Interviewer: The target is the conjugal transfer protein TraR from Gammaproteobacteria: MNEQLKQQLHLQLQQMLESLLAQIAAQTSDVQVVELDQSRLGRLSRIDALQGQQMELETARRKQHQLQVIEGALLRINSDEYGSCFVCGEDIDLNRLMFDPTVTRCINCS

The starting binder is this nanobody: QVQLVESGGGSVQAGGSLRLSCAASGVTGNLRFVGWFRQAPGKQREFVAAILIRIGQPYYADSVKGRFTITRDNAKNTMYLQMDSLKPEDTAVYYCNAMLQGGGGFSRYYWGQGTQVTVSS

In silico complex, binder last:
């Protein structure tokens, strides 16, 4: 992989990181257990609140995973191993890397 | 149990400097990310600066590059934000944030309660 392409993918990874950090900043609620007072709230309102909690927890898990894969790619980007499939060692197609620079497997090993 | 406590906020004249601190206590997992965010009145919370712990490199929002410096003291579990050449536009509540990978493989984001920074003309 040539140095110009590596630089481009490195900048894309940095932009992905900044975008993820902006998403974290826009998140206004912590993940918390919501205690609902049934005398004030209907049964349906309590179910909706619990579903909202589950959605926020799943969103937090996805962002943690995104951060993890971006971190891994940033650690690899300056190595000779960047762009090689973790499973078979063959080159990962450049179109896959340009679409998602965090991929670690070629299409045949995915 | 994990608590983040910000300090060092205050009022300064434009062009002045402040140093914010964020002390972490109750850390029981691997620290993955530490950062500073801010929220001005009537605006959404925005990213300011961060360190990805394994990489060790700082990352900054464009609006603060060259003026702000994030550092970390591993021995004290404390993160700092040095803010130089402050502008009225930097007026906000500043929050520290950390992501820890805890037991069971889950990660959580923790927020401090914030410290006010006011920059007057």
């Amino acid at each position: 992989m040539n140095e110009q392409l590596k630089q481009q993918l490195h900048l894309q990874l940095q932009q992905m990181l900044e975008s993820l950090l902006a998403q974290i900043a826009a998140q206004t609620s912590d993940v918390q257990v919501v205690e609902l007072d049934q005398s004030r709230l209907g049964r349906l309102s309590r179910i909706d609140a619990l579903q909202g909690q589950q959605m926020e927890l799943e969103t937090a898990r996805r962002k943690q995973h995104q951060l993890q894969v971006i971190e891994g790619a940033l650690l690899r980007i300056n190595s000779d191993e960047y762009g090689s499939c973790f499973v078979c060692g063959e080159d990962i197609d450049l179109n896959r890397l340009m679409f998602d620079p965090t991929v670690t497997r070629c299409i045949n090993c995915s | 149990q994990v608590q983040l406590v910000e300090s060092g906020g205050g009022s300064v004249q434009a062009g002045g400097s402040l140093r914010l601190s964020c002390a972490a206590s109750g850390v029981t997992g691997n620290l993955r990310f530490v950062g500073w965010f801010r929220q001005a009145p009537g605006k959404q919370r925005e990213f300011v600066a961060a360190i990805l712990i394994r990489i060790g490199q700082p990352y900054y929002a464009d609006s603060v590059k060259g003026r702000f410096t994030i550092t970390r003291d591993n021995a004290k579990n404390t993160m700092y934000l040095q803010m130089d050449s402050l502008k009225p536009e930097d007026t906000a509540v500043y929050y520290c944030n950390a992501m820890l990978q805890g037991g069971g493989g889950f990660s959580r984001y923790y927020w401090g309660q914030g410290t006010q920074v006011t920059v007057s003309s």

Designer: Every structure and binding outcome here is computed, and none is measured.

Interviewer: Numbering sequentially along each chain, tell me whether the binder mutations R32→L/Y59→S affect binding.

Designer: They don't appear to in the prediction, so the starting design remains our template. In CDR1, L32 trades a salt bridge with target E71 for packing on target Q64. In CDR2, the small S59 only grazes target L17, where tyrosine packed. New hydrogen bonds from binder R45 to the target backbone may compensate.

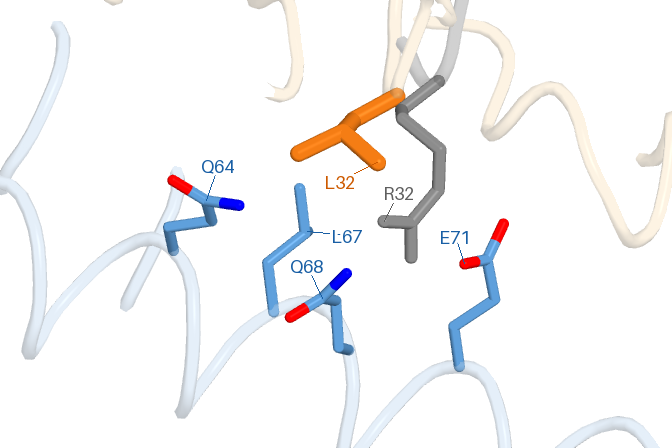
R32→L near target Q64 and E71, with the old side chain gray, the new one orange and target residues blue. The close-ups each come from a single predicted structure, whose polar contacts are dashed; some don't hold up in repeat predictions, and the text doesn't count them.

Interviewer: What happens with I55→V/Q57→E?

Designer: Predicted binding increases, and this candidate becomes the template. Isoleucine lay against target E71, L74 and L75, while the shorter valine keeps only L75. Neither residue at binder position 57 makes a steady contact, so the contacts don't explain the gain.

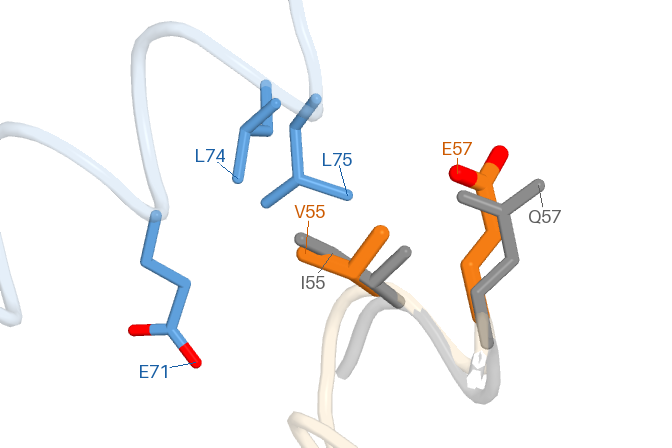
I55→V/Q57→E with target E71, L74 and L75.

Interviewer: Quick check on L52→Y/Q101→Y/S107→T: gain, loss, or wash?

Designer: A large predicted loss, with no reliable placement of the binder. In the template, L52 rests on target L17, Q101 hardly reaches the target, and S107 hydrogen-bonds to target Q64. Tyrosine may be too bulky at 52, but any of these mutations could be responsible.

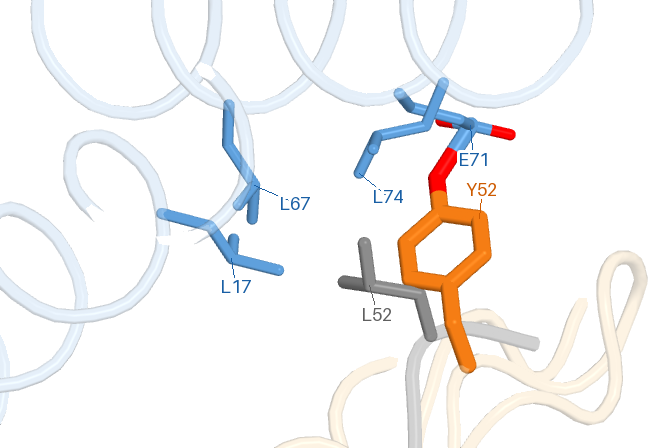
L52→Y with target L17, L67, E71 and L74.

Interviewer: Is binding lower or higher after F106→G/S107→G/Y109→L?

Designer: Neither; it is predicted to be essentially the same, so the template stays. CDR3 gives up packing on target R61, and position 109 moves from target I24 to T28. G107 keeps the backbone hydrogen bond to target Q64, which needs no side chain and may help the loop tolerate trimming.

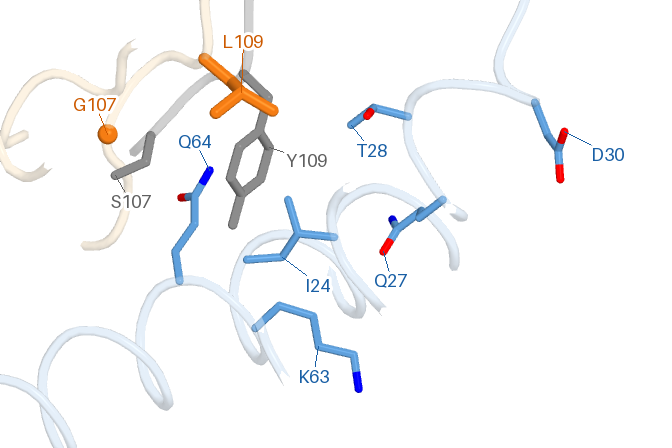
S107→G/Y109→L with target I24, T28 and Q64.

Interviewer: Does F33→N/R54→P/G105→D favour binding or disfavour it?

Designer: It strongly disfavours predicted binding, leaving no trustworthy pose. The template's F33 covers target L21 and L67, R54 pairs with target E71, and G105 makes a backbone hydrogen bond to target Q64. Polar asparagine suits leucines poorly, proline cannot form a salt bridge, and replacing glycine restricts a loop, so each may contribute.

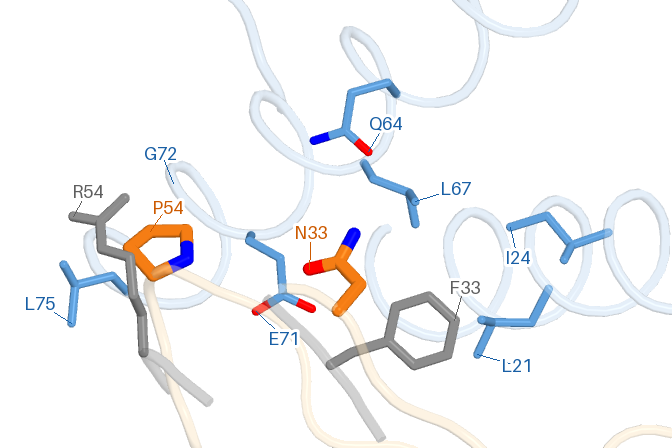
F33→N/R54→P with target L21, L67, E71 and L75.

Interviewer: Is R54→Y/S107→K expected to increase affinity?

Designer: No; a large decrease is expected, and the binder's position becomes uncertain. Tyrosine lacks the charge that pairs R54 with target E71, and a long lysine may not fit where S107 hydrogen-bonds to target Q64. Their effects can't be separated here.

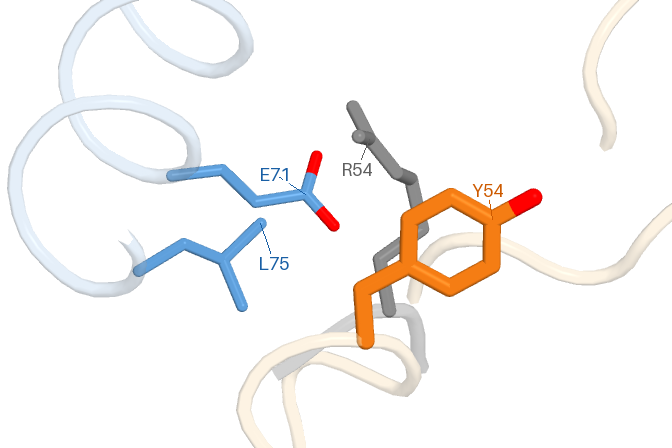
R54→Y with target E71 and L75.

Interviewer: Tell me whether R32→I/F33→L/M99→F affects binding.

Designer: It seems to: predicted binding improves greatly, making this the template. I32 exchanges the salt bridge with target E71 for packing on target Q68. L33 keeps target L21 but releases L67, while F99 lies against target Q64 and L67, as methionine did. Elsewhere, binder E57 gains a hydrogen bond to target H10, and V55 reaches target L74. A smaller residue at 33 may make room for a ring at 99, though no mutation is isolated.

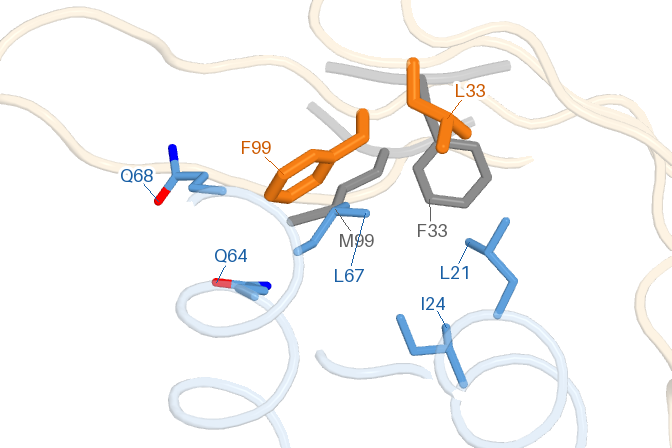
F33→L/M99→F with target L21, Q64 and L67.

Interviewer: What happens to binding with L33→F/S107→N?

Designer: It decreases sharply in the prediction. F33 touches more of the target, adding I24 and L67 to L21, but N107 loses serine's hydrogen bond to target Q68, and binder E57 loses its bond to target H10. The restored ring might crowd binder F99; more contact need not mean a better fit.

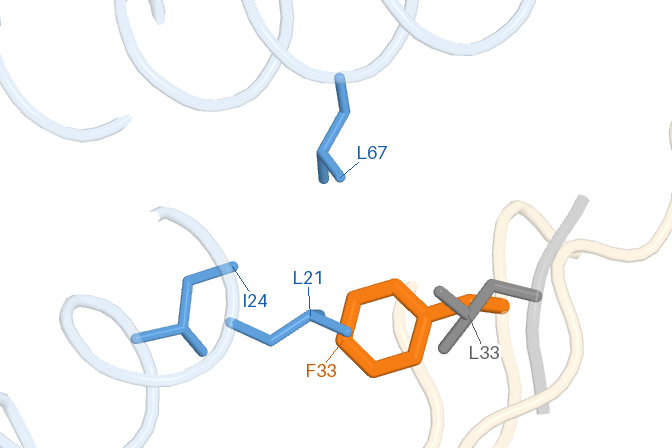
L33→F with target L21, I24 and L67.

Interviewer: L33→H/Y59→D: gain, loss, or wash?

Designer: A heavy predicted loss, with no dependable pose. In the template, L33 meets target L21, and Y59 covers target Q14 and L17. Polar histidine and charged aspartate are probably poor partners for those leucines, since burying such groups costs them their interactions with water.

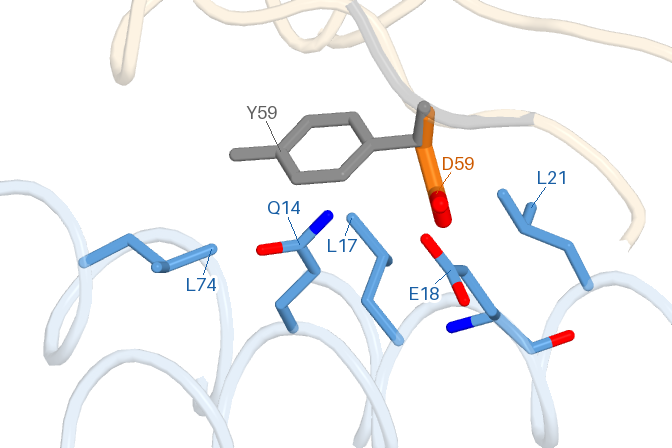
Y59→D laid onto the template's pose, with target Q14, L17 and E18.

Interviewer: Is binding lower or higher after I32→A/V34→L?

Designer: Much lower, as modelled. Alanine loses isoleucine's packing on target Q68, the pose shifts, and binder E57 no longer bonds to target H10. Binder position 34 has no steady target contact before or after, so any effect there is probably indirect, through the nanobody's own packing.

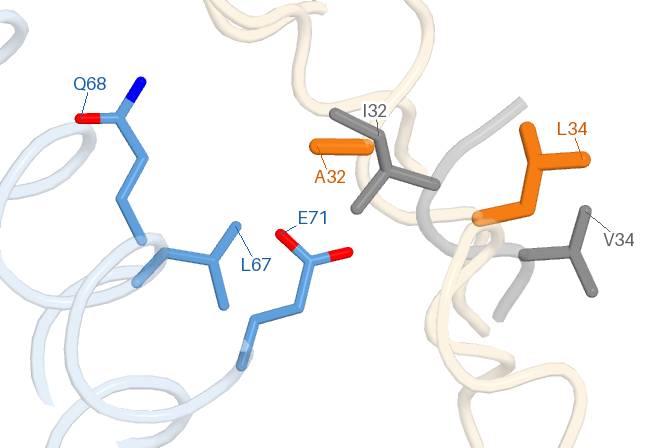
I32→A/V34→L with target L67, Q68 and E71.

Interviewer: Does L33→N/Y59→K favour binding or disfavour it?

Designer: The prediction strongly disfavours it. K59 gains a hydrogen bond to target Q14 and a salt bridge with target E18. However, the binder shifts, position 33 leaves target L21 for L67, and R54 comes off target L75. The new polar contacts apparently cannot repay the lost hydrophobic packing.

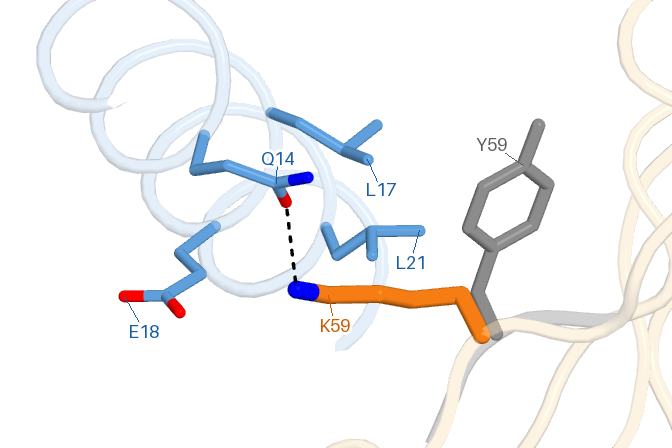
Y59→K with target Q14, L17 and E18, the old binder laid onto the new pose.

Interviewer: Is S107→L/R108→E expected to increase affinity?

Designer: No; essentially no change is expected, and the template stands. L107 replaces a hydrogen bond to target Q68 with packing on Q64 and Q68, while binder I32 loses its contact there, perhaps an even trade. Binder position 108 goes from marginal contact to nothing steady.

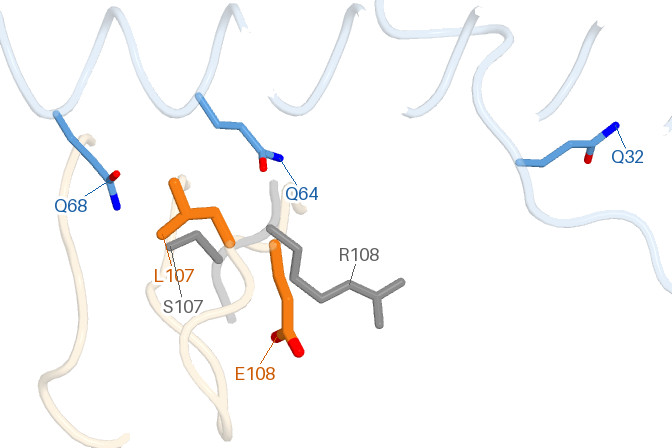
S107→L/R108→E with target Q32, Q64 and Q68.

Interviewer: Tell me whether R54→K/V55→I/Y109→F affects binding.

Designer: It seems to: computed binding weakens greatly. K54 rests against target E71 and L75 but lacks arginine's salt bridge, despite having the same charge. I55 adds contact with target E71 and F109 with target A60, yet the binder loses links to target L21, H10 and E18. Even conservative mutations may disturb a close fit.

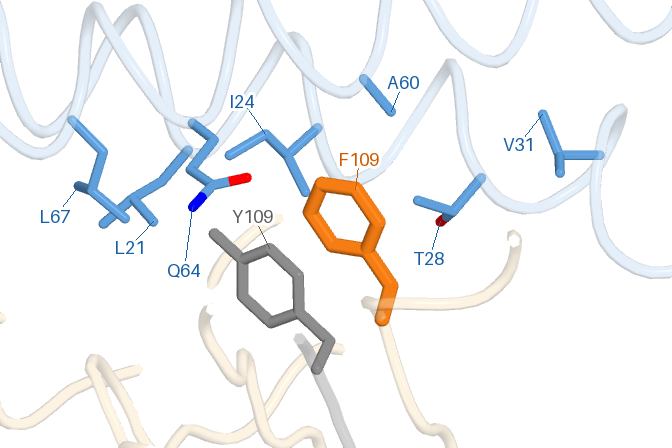
Y109→F with target I24 and A60.

Interviewer: Suppose we introduce L52→K/F99→N/S107→M. What happens?

Designer: Predicted binding falls steeply, and the binder adopts a different pose. K52 pairs with target E81, N99 hydrogen-bonds to target R76, and M107 meets target F86. Losing the hydrophobic partners of target L17 and L67 plausibly undermines the original site.

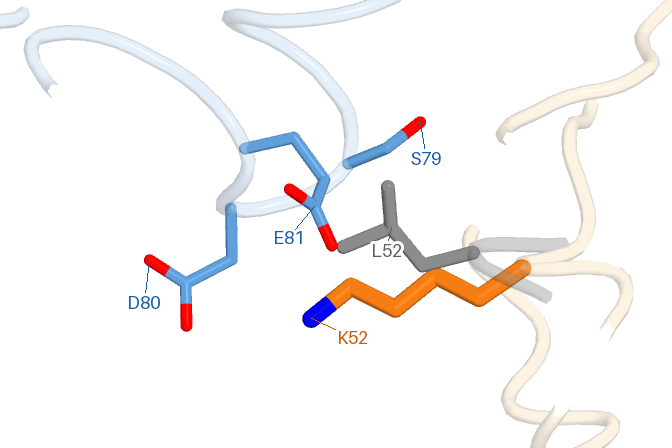
L52→K with target S79, D80 and E81, the old binder laid onto the new pose.

Interviewer: And S107→L/Y109→Q: gain, loss, or wash?

Designer: A predicted gain, and this candidate becomes the template. Where serine bonded to target Q68, L107 packs across target Q64, L67 and Q68 and makes a backbone hydrogen bond to Q64. Q109 only brushes target I24, which binder F99 now contacts in tyrosine's place. Since S107→L was neutral alongside R108→E, its value may depend on its neighbours.

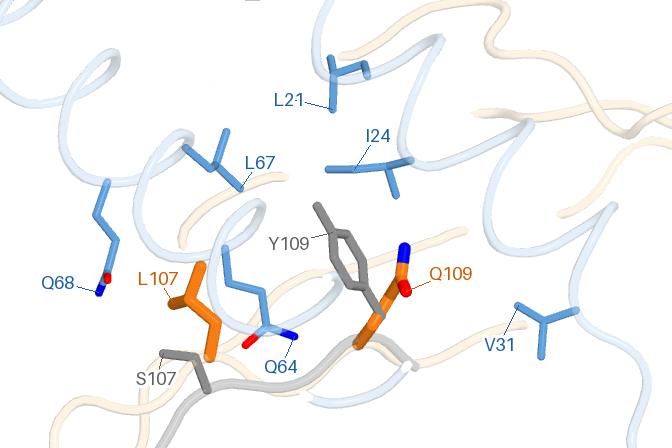
S107→L/Y109→Q with target I24, Q64, L67 and Q68.

Interviewer: Is binding lower or higher after R54→F/Y59→F/L107→R?

Designer: Lower in the prediction, with a shifted pose. F54 still touches target E71 but loses the salt bridge and the packing on target L75. F59 keeps target L17 but drops Q14, and R107 holds none of leucine's contacts. Any of these losses could matter.

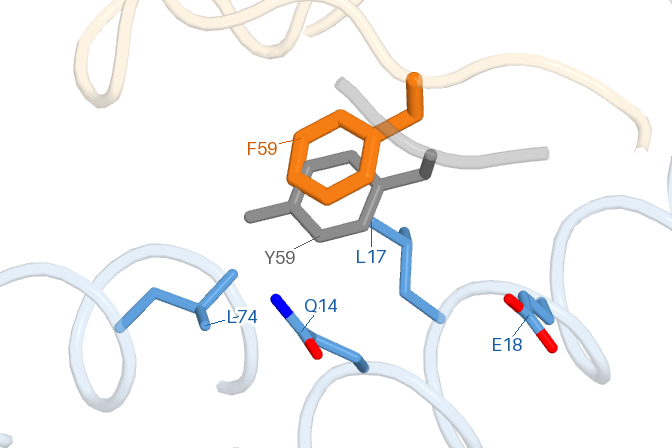
Y59→F with target Q14, L17 and E18.

Interviewer: Which candidate is best overall?

Designer: The one carrying R32→I/F33→L/I55→V/Q57→E/M99→F/S107→L/Y109→Q. It has a confidently modelled interface and is predicted to bind far better than the start: QVQLVESGGGSVQAGGSLRLSCAASGVTGNLILVGWFRQAPGKQREFVAAILIRVGEPYYADSVKGRFTITRDNAKNTMYLQMDSLKPEDTAVYYCNAFLQGGGGFLRQYWGQGTQVTVSS

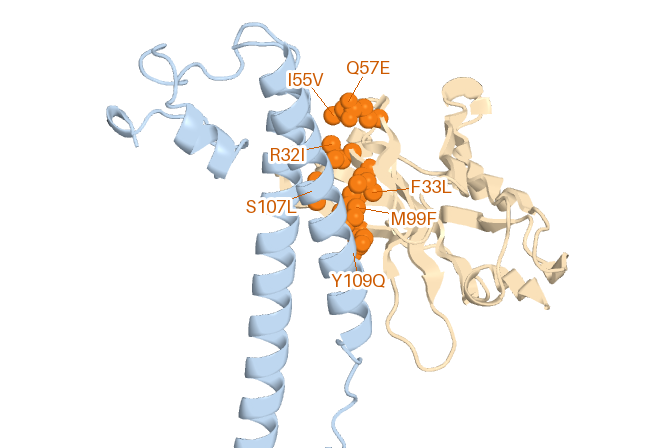
The final complex, with the target pale blue, the binder pale orange and side chains that differ from the start as orange spheres.

Interviewer: So what does this target want from a binder?

Designer: The predictions favour well-sized hydrophobic side chains against its helices. That means binder L33 on target L21, L52 and Y59 on target L17, V55 on target L74 and L75, F99 on target I24 and L67, and L107 across target Q64, L67 and Q68. Framework F37 and F47 extend the packing over target A25 and L21. Polar partners complete the interface: binder R54 and K65 form salt bridges with target E71 and E18 respectively, E57 hydrogen-bonds to target H10, and the CDR3 backbone bonds to target Q64 and Q68.

Because the mutations come in groups, rules for single positions are inferences. Still, the predictions favour keeping arginine at binder position 54, avoiding polar residues at 33, 52 and 99, and avoiding phenylalanines at both 33 and 99. They do not reward new salt bridges that come at the expense of the hydrophobic fit.